# Shaping an antibody against ribosomal protein uL23

The target is uL23, a protein of the large ribosomal subunit, from a Candidatus Aenigmatarchaeota archaeon. Its site spans helices, strands and loops, including the end of the chain.

Target sequence: MAEAVKREKSAAKKVTKAASDKKKSSLPPLTNPWTILQYPHLTEKSIGLVESKNTLVFVVDPRMNKKQVKWAVEHAFSVRVTNVNVLNDRKNRKRAFVTLAKENNALDIATRLGMI

Starting antibody Fv: VH: EVQLQQSGPELVQPGASVKISCKTSGYTFTKYTMHWVKQSHGKSLEWIGGILPKYDKTSYKQSFKDKATLTVDKSSSTAYMELNSLTSEDSAVYYCATKNFGYWGQGTLVTVSA VL: DILLTQSPAILSVSPGERVSFSCRASQSVHPLLHWFQQRINGSPRLLIEYIKLLVSGIPSRFSGSGSGTDFTLTINSVESEDIADYYCQQSFSYPHTFGSGTKLEIK

This is the structural model for those sequences.
Amino acid sequence: MAEAVKREKSAAKKVTKAASDKKKSSLPPLTNPWTILQYPHLTEKSIGLVESKNTLVFVVDPRMNKKQVKWAVEHAFSVRVTNVNVLNDRKNRKRAFVTLAKENNALDIATRLGMI
Amino acid sequence: EVQLQQSGPELVQPGASVKISCKTSGYTFTKYTMHWVKQSHGKSLEWIGGILPKYDKTSYKQSFKDKATLTVDKSSSTAYMELNSLTSEDSAVYYCATKNFGYWGQGTLVTVSA
Amino acid sequence: DILLTQSPAILSVSPGERVSFSCRASQSVHPLLHWFQQRINGSPRLLIEYIKLLVSGIPSRFSGSGSGTDFTLTINSVESEDIADYYCQQSFSYPHTFGSGTKLEIK
Repeated sequence: MAEAVKREKSAAKKVTKAASDKKKSSLPPLTNPWTILQYPHLTEKSIGLVESKNTLVFVVDPRMNKKQVKWAVEHAFSVRVTNVNVLNDRKNRKRAFVTLAKENNALDIATRLGMI
Repeated sequence: EVQLQQSGPELVQPGASVKISCKTSGYTFTKYTMHWVKQSHGKSLEWIGGILPKYDKTSYKQSFKDKATLTVDKSSSTAYMELNSLTSEDSAVYYCATKNFGYWGQGTLVTVSA
Repeated sequence: DILLTQSPAILSVSPGERVSFSCRASQSVHPLLHWFQQRINGSPRLLIEYIKLLVSGIPSRFSGSGSGTDFTLTINSVESEDIADYYCQQSFSYPHTFGSGTKLEIK
């Protein structure tokens, strides 16, 4: 579903994009959520947030903003995201704390994907 | 230091059941899925299932749903796998693993005498 | 089930050589692809998680790469202690599956 919506946007932008296809400084396209979500951040603290705050923690592409991270999680897992917070950690990585809506259980997602 | 200590080798007859234990220490037992993995002689690893101890939440590979039963004892931080109706095809080394397969038990050899 | 095919089944190299292990998935598992080492009579040992993240305590001569369906584990300069079987594993979907394995032999 998200791929189809992004492809429609890409098609609509294709006319404009063809004129600006000078590609060298483009951000990655938003056609694959996993270009934004690099990997889960799996520490005792971040795994605790799965249960305590219904929150998944990912290391994300530093160039991406909260809206793009929200899009990626919603489309990768077919869920609704209520909040995204980001920070840069001591290893110069950008972490995203992604809180799911109550109807979506972060624990189930983490367990299914082997994250816990 | 995270440790997973499995029960010793089992030699059993066809049709019997066996219960393998995996006693843990050095981490918060209830927070992490305990996985169980089968390795037949000279073959690759096969995921059997997992259990999240806090909720007794289990997931099984379909082929093991009627073969294996996963349980935990939270008070002793010990996970168990029971294999029923054993046949020669169940002869293998069985592993427990946790923290996203980052820590593994030493393996338990089960030999079903045919 | 997602099939992980490793090739070749056996790699035989001299100490100090660079060696690469191939893992191909029957569908995209990016980035939920991990690598394990298993020495004779030993338990599996996690080397690399999420394609390229070296696990703490694993020597830096190990590295991972790949995307989509094609993944590679590389040992930059093979040492005698690296004699083992190597497996890829996917956590993209249930059931979790492991590759067929590649045995590393040192000449």

Residues are numbered sequentially along each chain, not by an antibody scheme. No experiments stand behind these structures or binding outcomes; all are predictions. Each variant is built from the running best, initially the starting design, and compared with it.

## The light-chain loops

Does light-chain Leu53Asp hurt or help binding?

Result: It is predicted to hurt. Leucine rests against target Tyr39, whereas aspartate finds no lasting partner and the binder shifts position. A small, charged group probably suits this aromatic surface poorly.

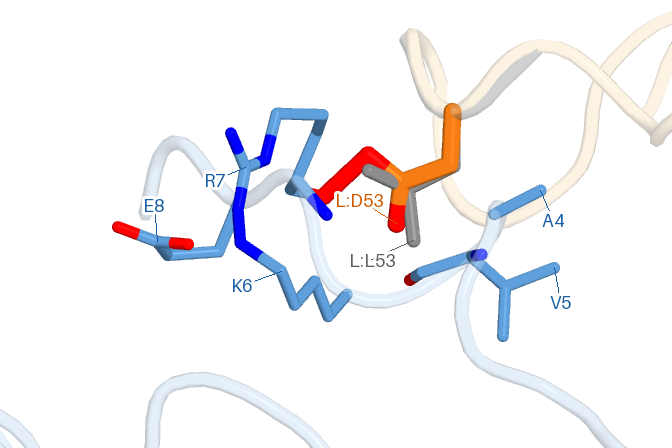
Light-chain Leu53Asp, with the old binder overlaid on the new pose, shows the old side chain in gray, the new in orange and target Ala4 to Glu8 in blue. Here and below, any dashes link polar atoms that lie close in one sampled model; the text follows the consensus of the predictions, so the two can differ.

How does light-chain Phe92Trp affect the bound state?

Result: Its modelled stability is essentially unaltered. Phenylalanine only grazes target Trp34 and tryptophan packs against it, but heavy-chain Leu52 leaves target Leu107. The changes may offset each other, and Phe92 stays.

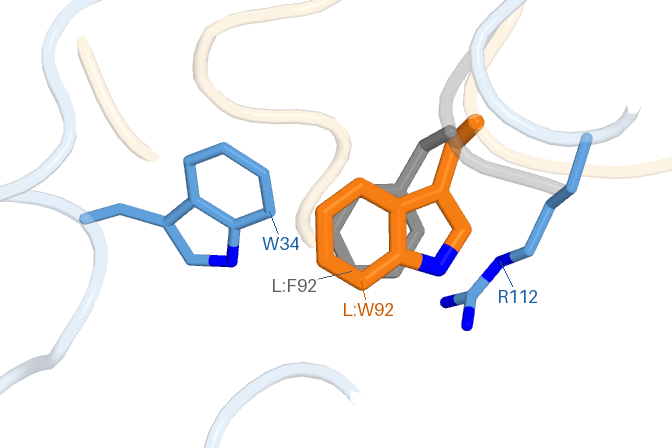
Light-chain Phe92Trp is shown with target Trp34 and Arg112.

Which way does affinity move with light-chain His96Arg?

Result: Upward, in the prediction. Histidine scarcely reaches target Arg112. Arginine lies against it and hydrogen-bonds to the backbone of target Thr111 and Arg112. Its length and donor groups likely suit these carbonyls. Although heavy-chain Leu52 loses target Leu107, this becomes the running best.

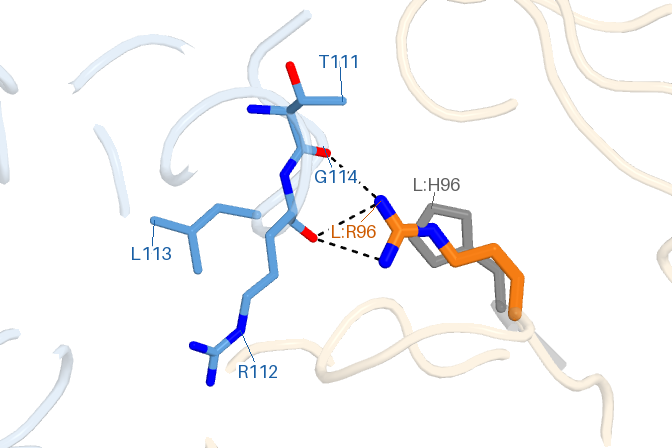
Light-chain His96Arg is shown with target Thr111 to Gly114.

Does binding rise after light-chain Pro31Met?

Result: No, predicted binding stays flat. Both residues contact target Trp34, and the longer methionine gains no further partner. Proline stays.

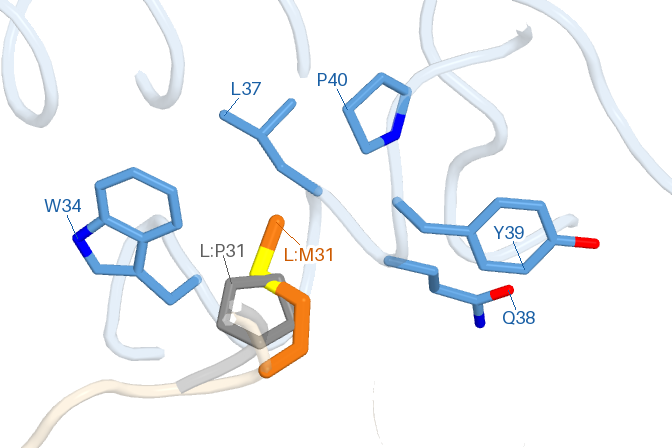
Light-chain Pro31Met is shown with target Trp34 and Leu37 to Pro40.

Is the light-chain Tyr50Ile variant a better binder than the running best?

Result: No, it is predicted to be poorer. Tyrosine covers target Tyr39, Pro40 and Leu42, while isoleucine reaches only Tyr39. Heavy-chain Leu52 regains target Leu107, but that apparently cannot make up for the broad ring.

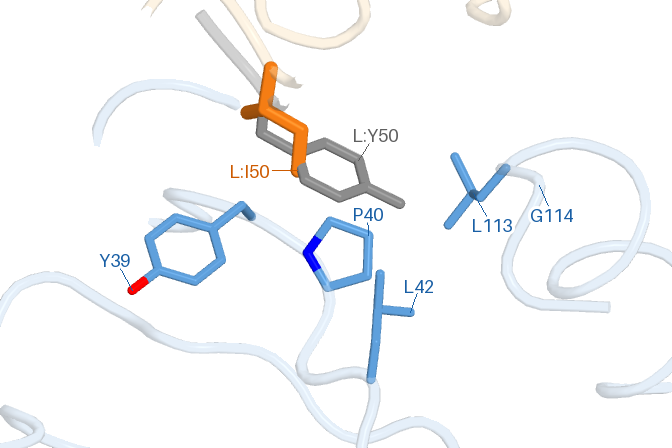
Light-chain Tyr50Ile is shown with target Tyr39, Pro40 and Leu42.

Do light-chain Pro31Met and Leu32Phe together hurt or help?

Result: They help predicted binding, and both are carried forward. Methionine now extends beyond target Trp34 to Leu37 and Gln38. Phenylalanine keeps leucine's contact with target Leu113 and adds Trp34. Light-chain Phe92 also settles against target Trp34, and light-chain Tyr94 hydrogen-bonds to the target Thr111 backbone. Since Pro31Met alone makes little difference, the gain probably comes from Phe32 or from the pairing.

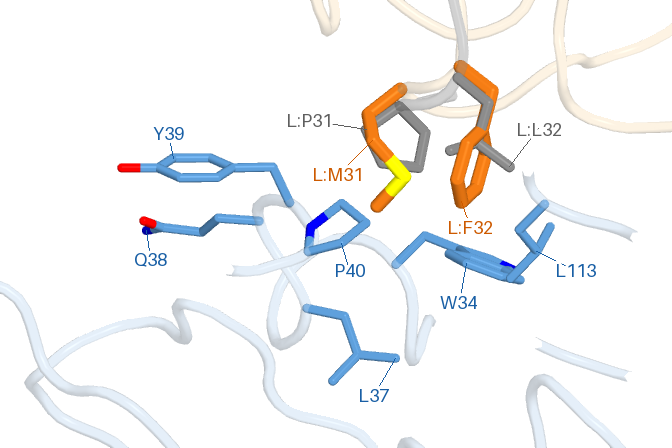
Light-chain Pro31Met and Leu32Phe are shown with target Trp34, Leu37, Gln38 and Leu113.

## The first heavy-chain loop and the rim around target Trp34

What does heavy-chain Thr28Ser do to the bound state?

Result: Its computed stability is about the same. Neither residue has a persistent contact with the target, and threonine stays.

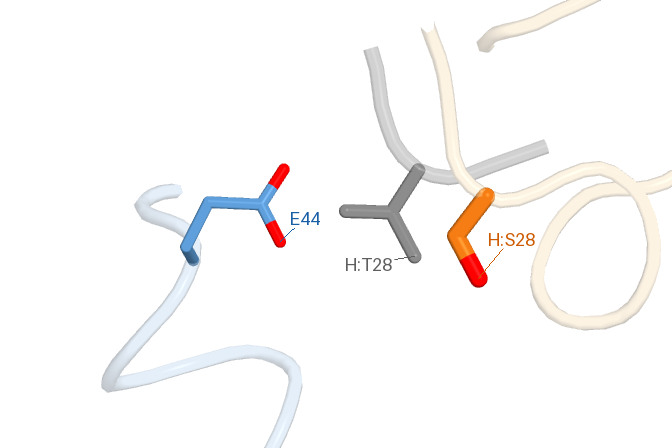
Heavy-chain Thr28Ser is shown with target Glu44.

Where does affinity go with heavy-chain Tyr32Glu?

Result: Downward, as modelled. Tyrosine hydrogen-bonds to target Glu44 and leans on Ile47. Glutamate does neither and may be repelled by Glu44. Heavy-chain Lys31 also loses its salt bridge to that residue, and heavy-chain Asn100 leaves target Gly114. New packing of heavy-chain Lys99 against target Met115 and Ile116 seems insufficient to compensate.

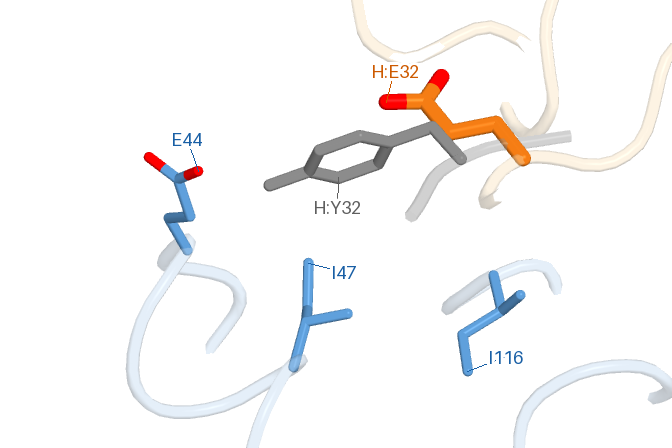
Heavy-chain Tyr32Glu is shown with target Glu44, Ile47 and Ile116.

Does binding rise after heavy-chain Tyr32Trp?

Result: No, it is expected to stay level. Tryptophan preserves both of tyrosine's contacts and adds target Ile116, while heavy-chain Asn100 loses target Gly114. Either aromatic hydrogen-bond donor appears to serve, and tyrosine stays.

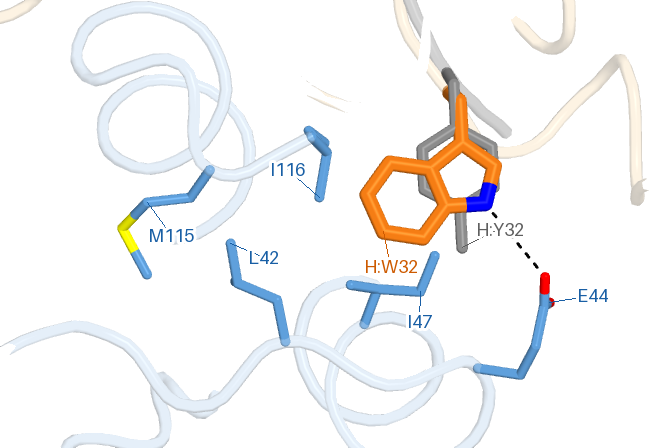
Heavy-chain Tyr32Trp is shown with target Glu44, Ile47 and Ile116.

Does the variant with heavy-chain Thr33Arg and light-chain Phe92Gly outperform the running best?

Result: No, its predicted binding is far poorer. Arginine trades threonine's hydrogen bond to the target Ile116 backbone for packing against Thr111, and glycine gives up target Trp34. Hydrogen bonds from heavy-chain Tyr55 to target Glu51 and light-chain Tyr94 to target Thr111 also vanish, while heavy-chain Asn100 moves from target Gly114 to Met115. Neither replacement can be blamed alone.

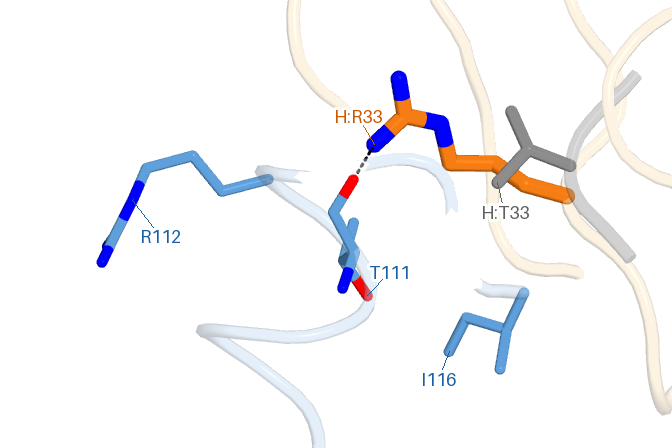
Heavy-chain Thr33Arg is shown with target Thr111, Arg112 and Ile116.

Do heavy-chain Thr33Tyr and light-chain His30Tyr hurt or help?

Result: Together they hurt computed binding. Tyr33 meets target Thr111 and Ile116, and the hydrogen bond to Ile116 now runs backbone to backbone. Tyr30 sits against target Trp34, as histidine does. These contacts do not clearly explain the decline.

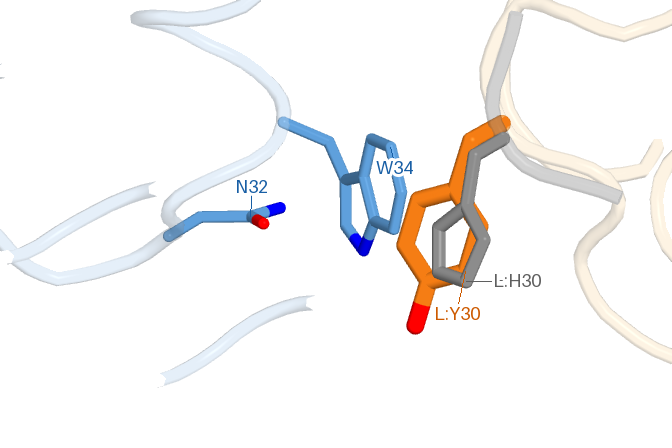
Light-chain His30Tyr is shown with target Asn32 and Trp34.

How do heavy-chain Lys31Glu and Tyr32Phe affect the bound state?

Result: It is predicted to be destabilised. Position 31 loses its salt bridge to target Glu44 and brings a negative charge near target Glu51. Phenylalanine keeps target Ile47 but lacks the hydroxyl that bonds to Glu44. Light-chain Arg96 also loses its bond to target Thr111. A poorer match to the acidic surface is plausible, though each replacement's share is unknown.

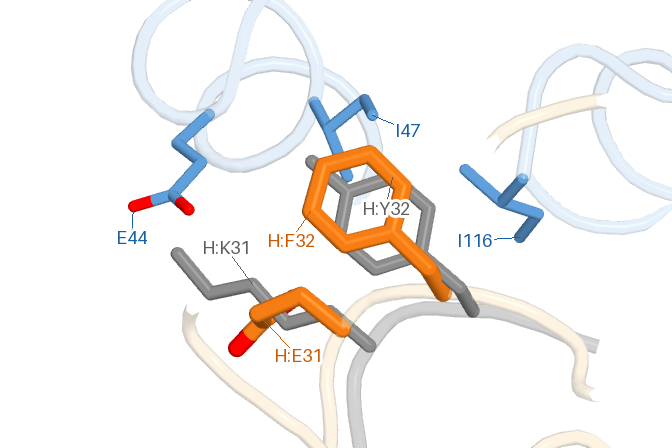
Heavy-chain Lys31Glu and Tyr32Phe are shown with target Glu44, Ile47 and Ile116.

## Around the target's last helix and tail

Which way does affinity move with heavy-chain Asn100Arg?

Result: Predicted affinity moves upward, making this the running best. Asparagine contacts target Gly114, whereas arginine lies against target Leu42 and Met115. It forms no salt bridge, so the benefit may come from its long side chain covering hydrophobic surface.

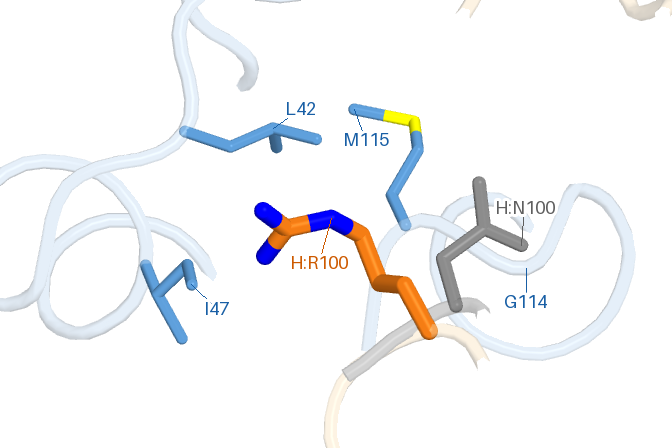
Heavy-chain Asn100Arg is shown with target Leu42, Gly114 and Met115.

Does binding rise after light-chain Tyr94Leu?

Result: No, modelled binding stays flat. Leucine retains the packing against target Arg112 but drops the hydrogen bond to the target Thr111 backbone, suggesting that this bond adds little. Tyrosine stays.

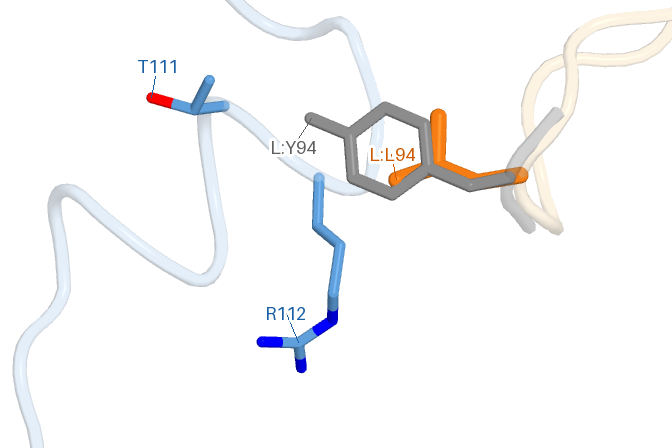
Light-chain Tyr94Leu is shown with target Thr111 and Arg112.

Is the variant with heavy-chain Tyr55Val and Arg100Asn a better binder than the running best?

Result: No, it is predicted to be far poorer. Valine loses tyrosine's hydrogen bond to target Glu51 and its packing against Leu107. Asparagine retreats from target Leu42 and Met115 to Gly114. Heavy-chain Tyr32 gains target Ile116, but heavy-chain Lys99 loses a salt bridge to target Glu44, and light-chain Ser91 a bond to the target Leu113 backbone. Undoing Asn100Arg probably contributes; the cost of Tyr55Val alone is unknown.

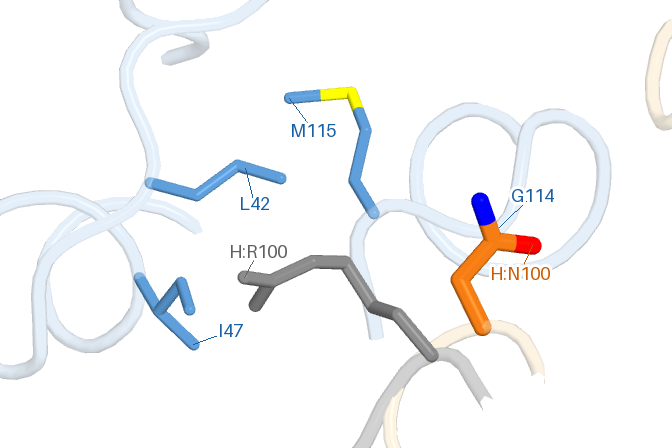
Heavy-chain Arg100Asn is shown with target Leu42, Gly114 and Met115.

## The whole interface

The overall best carries light-chain Pro31Met, Leu32Phe and His96Arg with heavy-chain Asn100Arg. It is predicted to bind far better than the start, and its interface is modelled with confidence.

Final sequence: VH: EVQLQQSGPELVQPGASVKISCKTSGYTFTKYTMHWVKQSHGKSLEWIGGILPKYDKTSYKQSFKDKATLTVDKSSSTAYMELNSLTSEDSAVYYCATKRFGYWGQGTLVTVSA VL: DILLTQSPAILSVSPGERVSFSCRASQSVHMFLHWFQQRINGSPRLLIEYIKLLVSGIPSRFSGSGSGTDFTLTINSVESEDIADYYCQQSFSYPRTFGSGTKLEIK

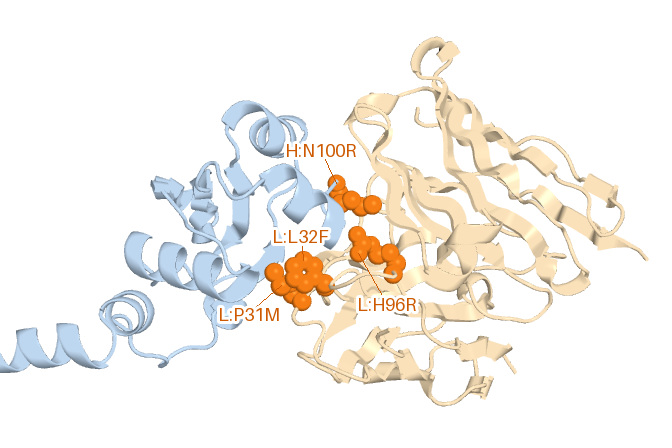
The final complex shows the target in pale blue, the binder in pale orange and the replaced side chains as orange spheres.

The predictions favor long side chains near the target's tail: light-chain Arg96 donating hydrogen bonds to the backbone, and heavy-chain Arg100 covering target Leu42 and Met115. Around target Trp34 and Tyr39, they favor hydrophobic bulk from the light-chain Met31 and Phe32 pair, Tyr50 and Leu53. Target Glu44 appears to want an aromatic donor, tyrosine or tryptophan, at heavy-chain 32.

On the less direct evidence of paired replacements, they also favor keeping heavy-chain Lys31, Thr33 and Tyr55 and a ring at light-chain 92. They argue against acidic residues facing target Glu44, Glu51 or Tyr39, and against shrinking side chains that bridge several target residues.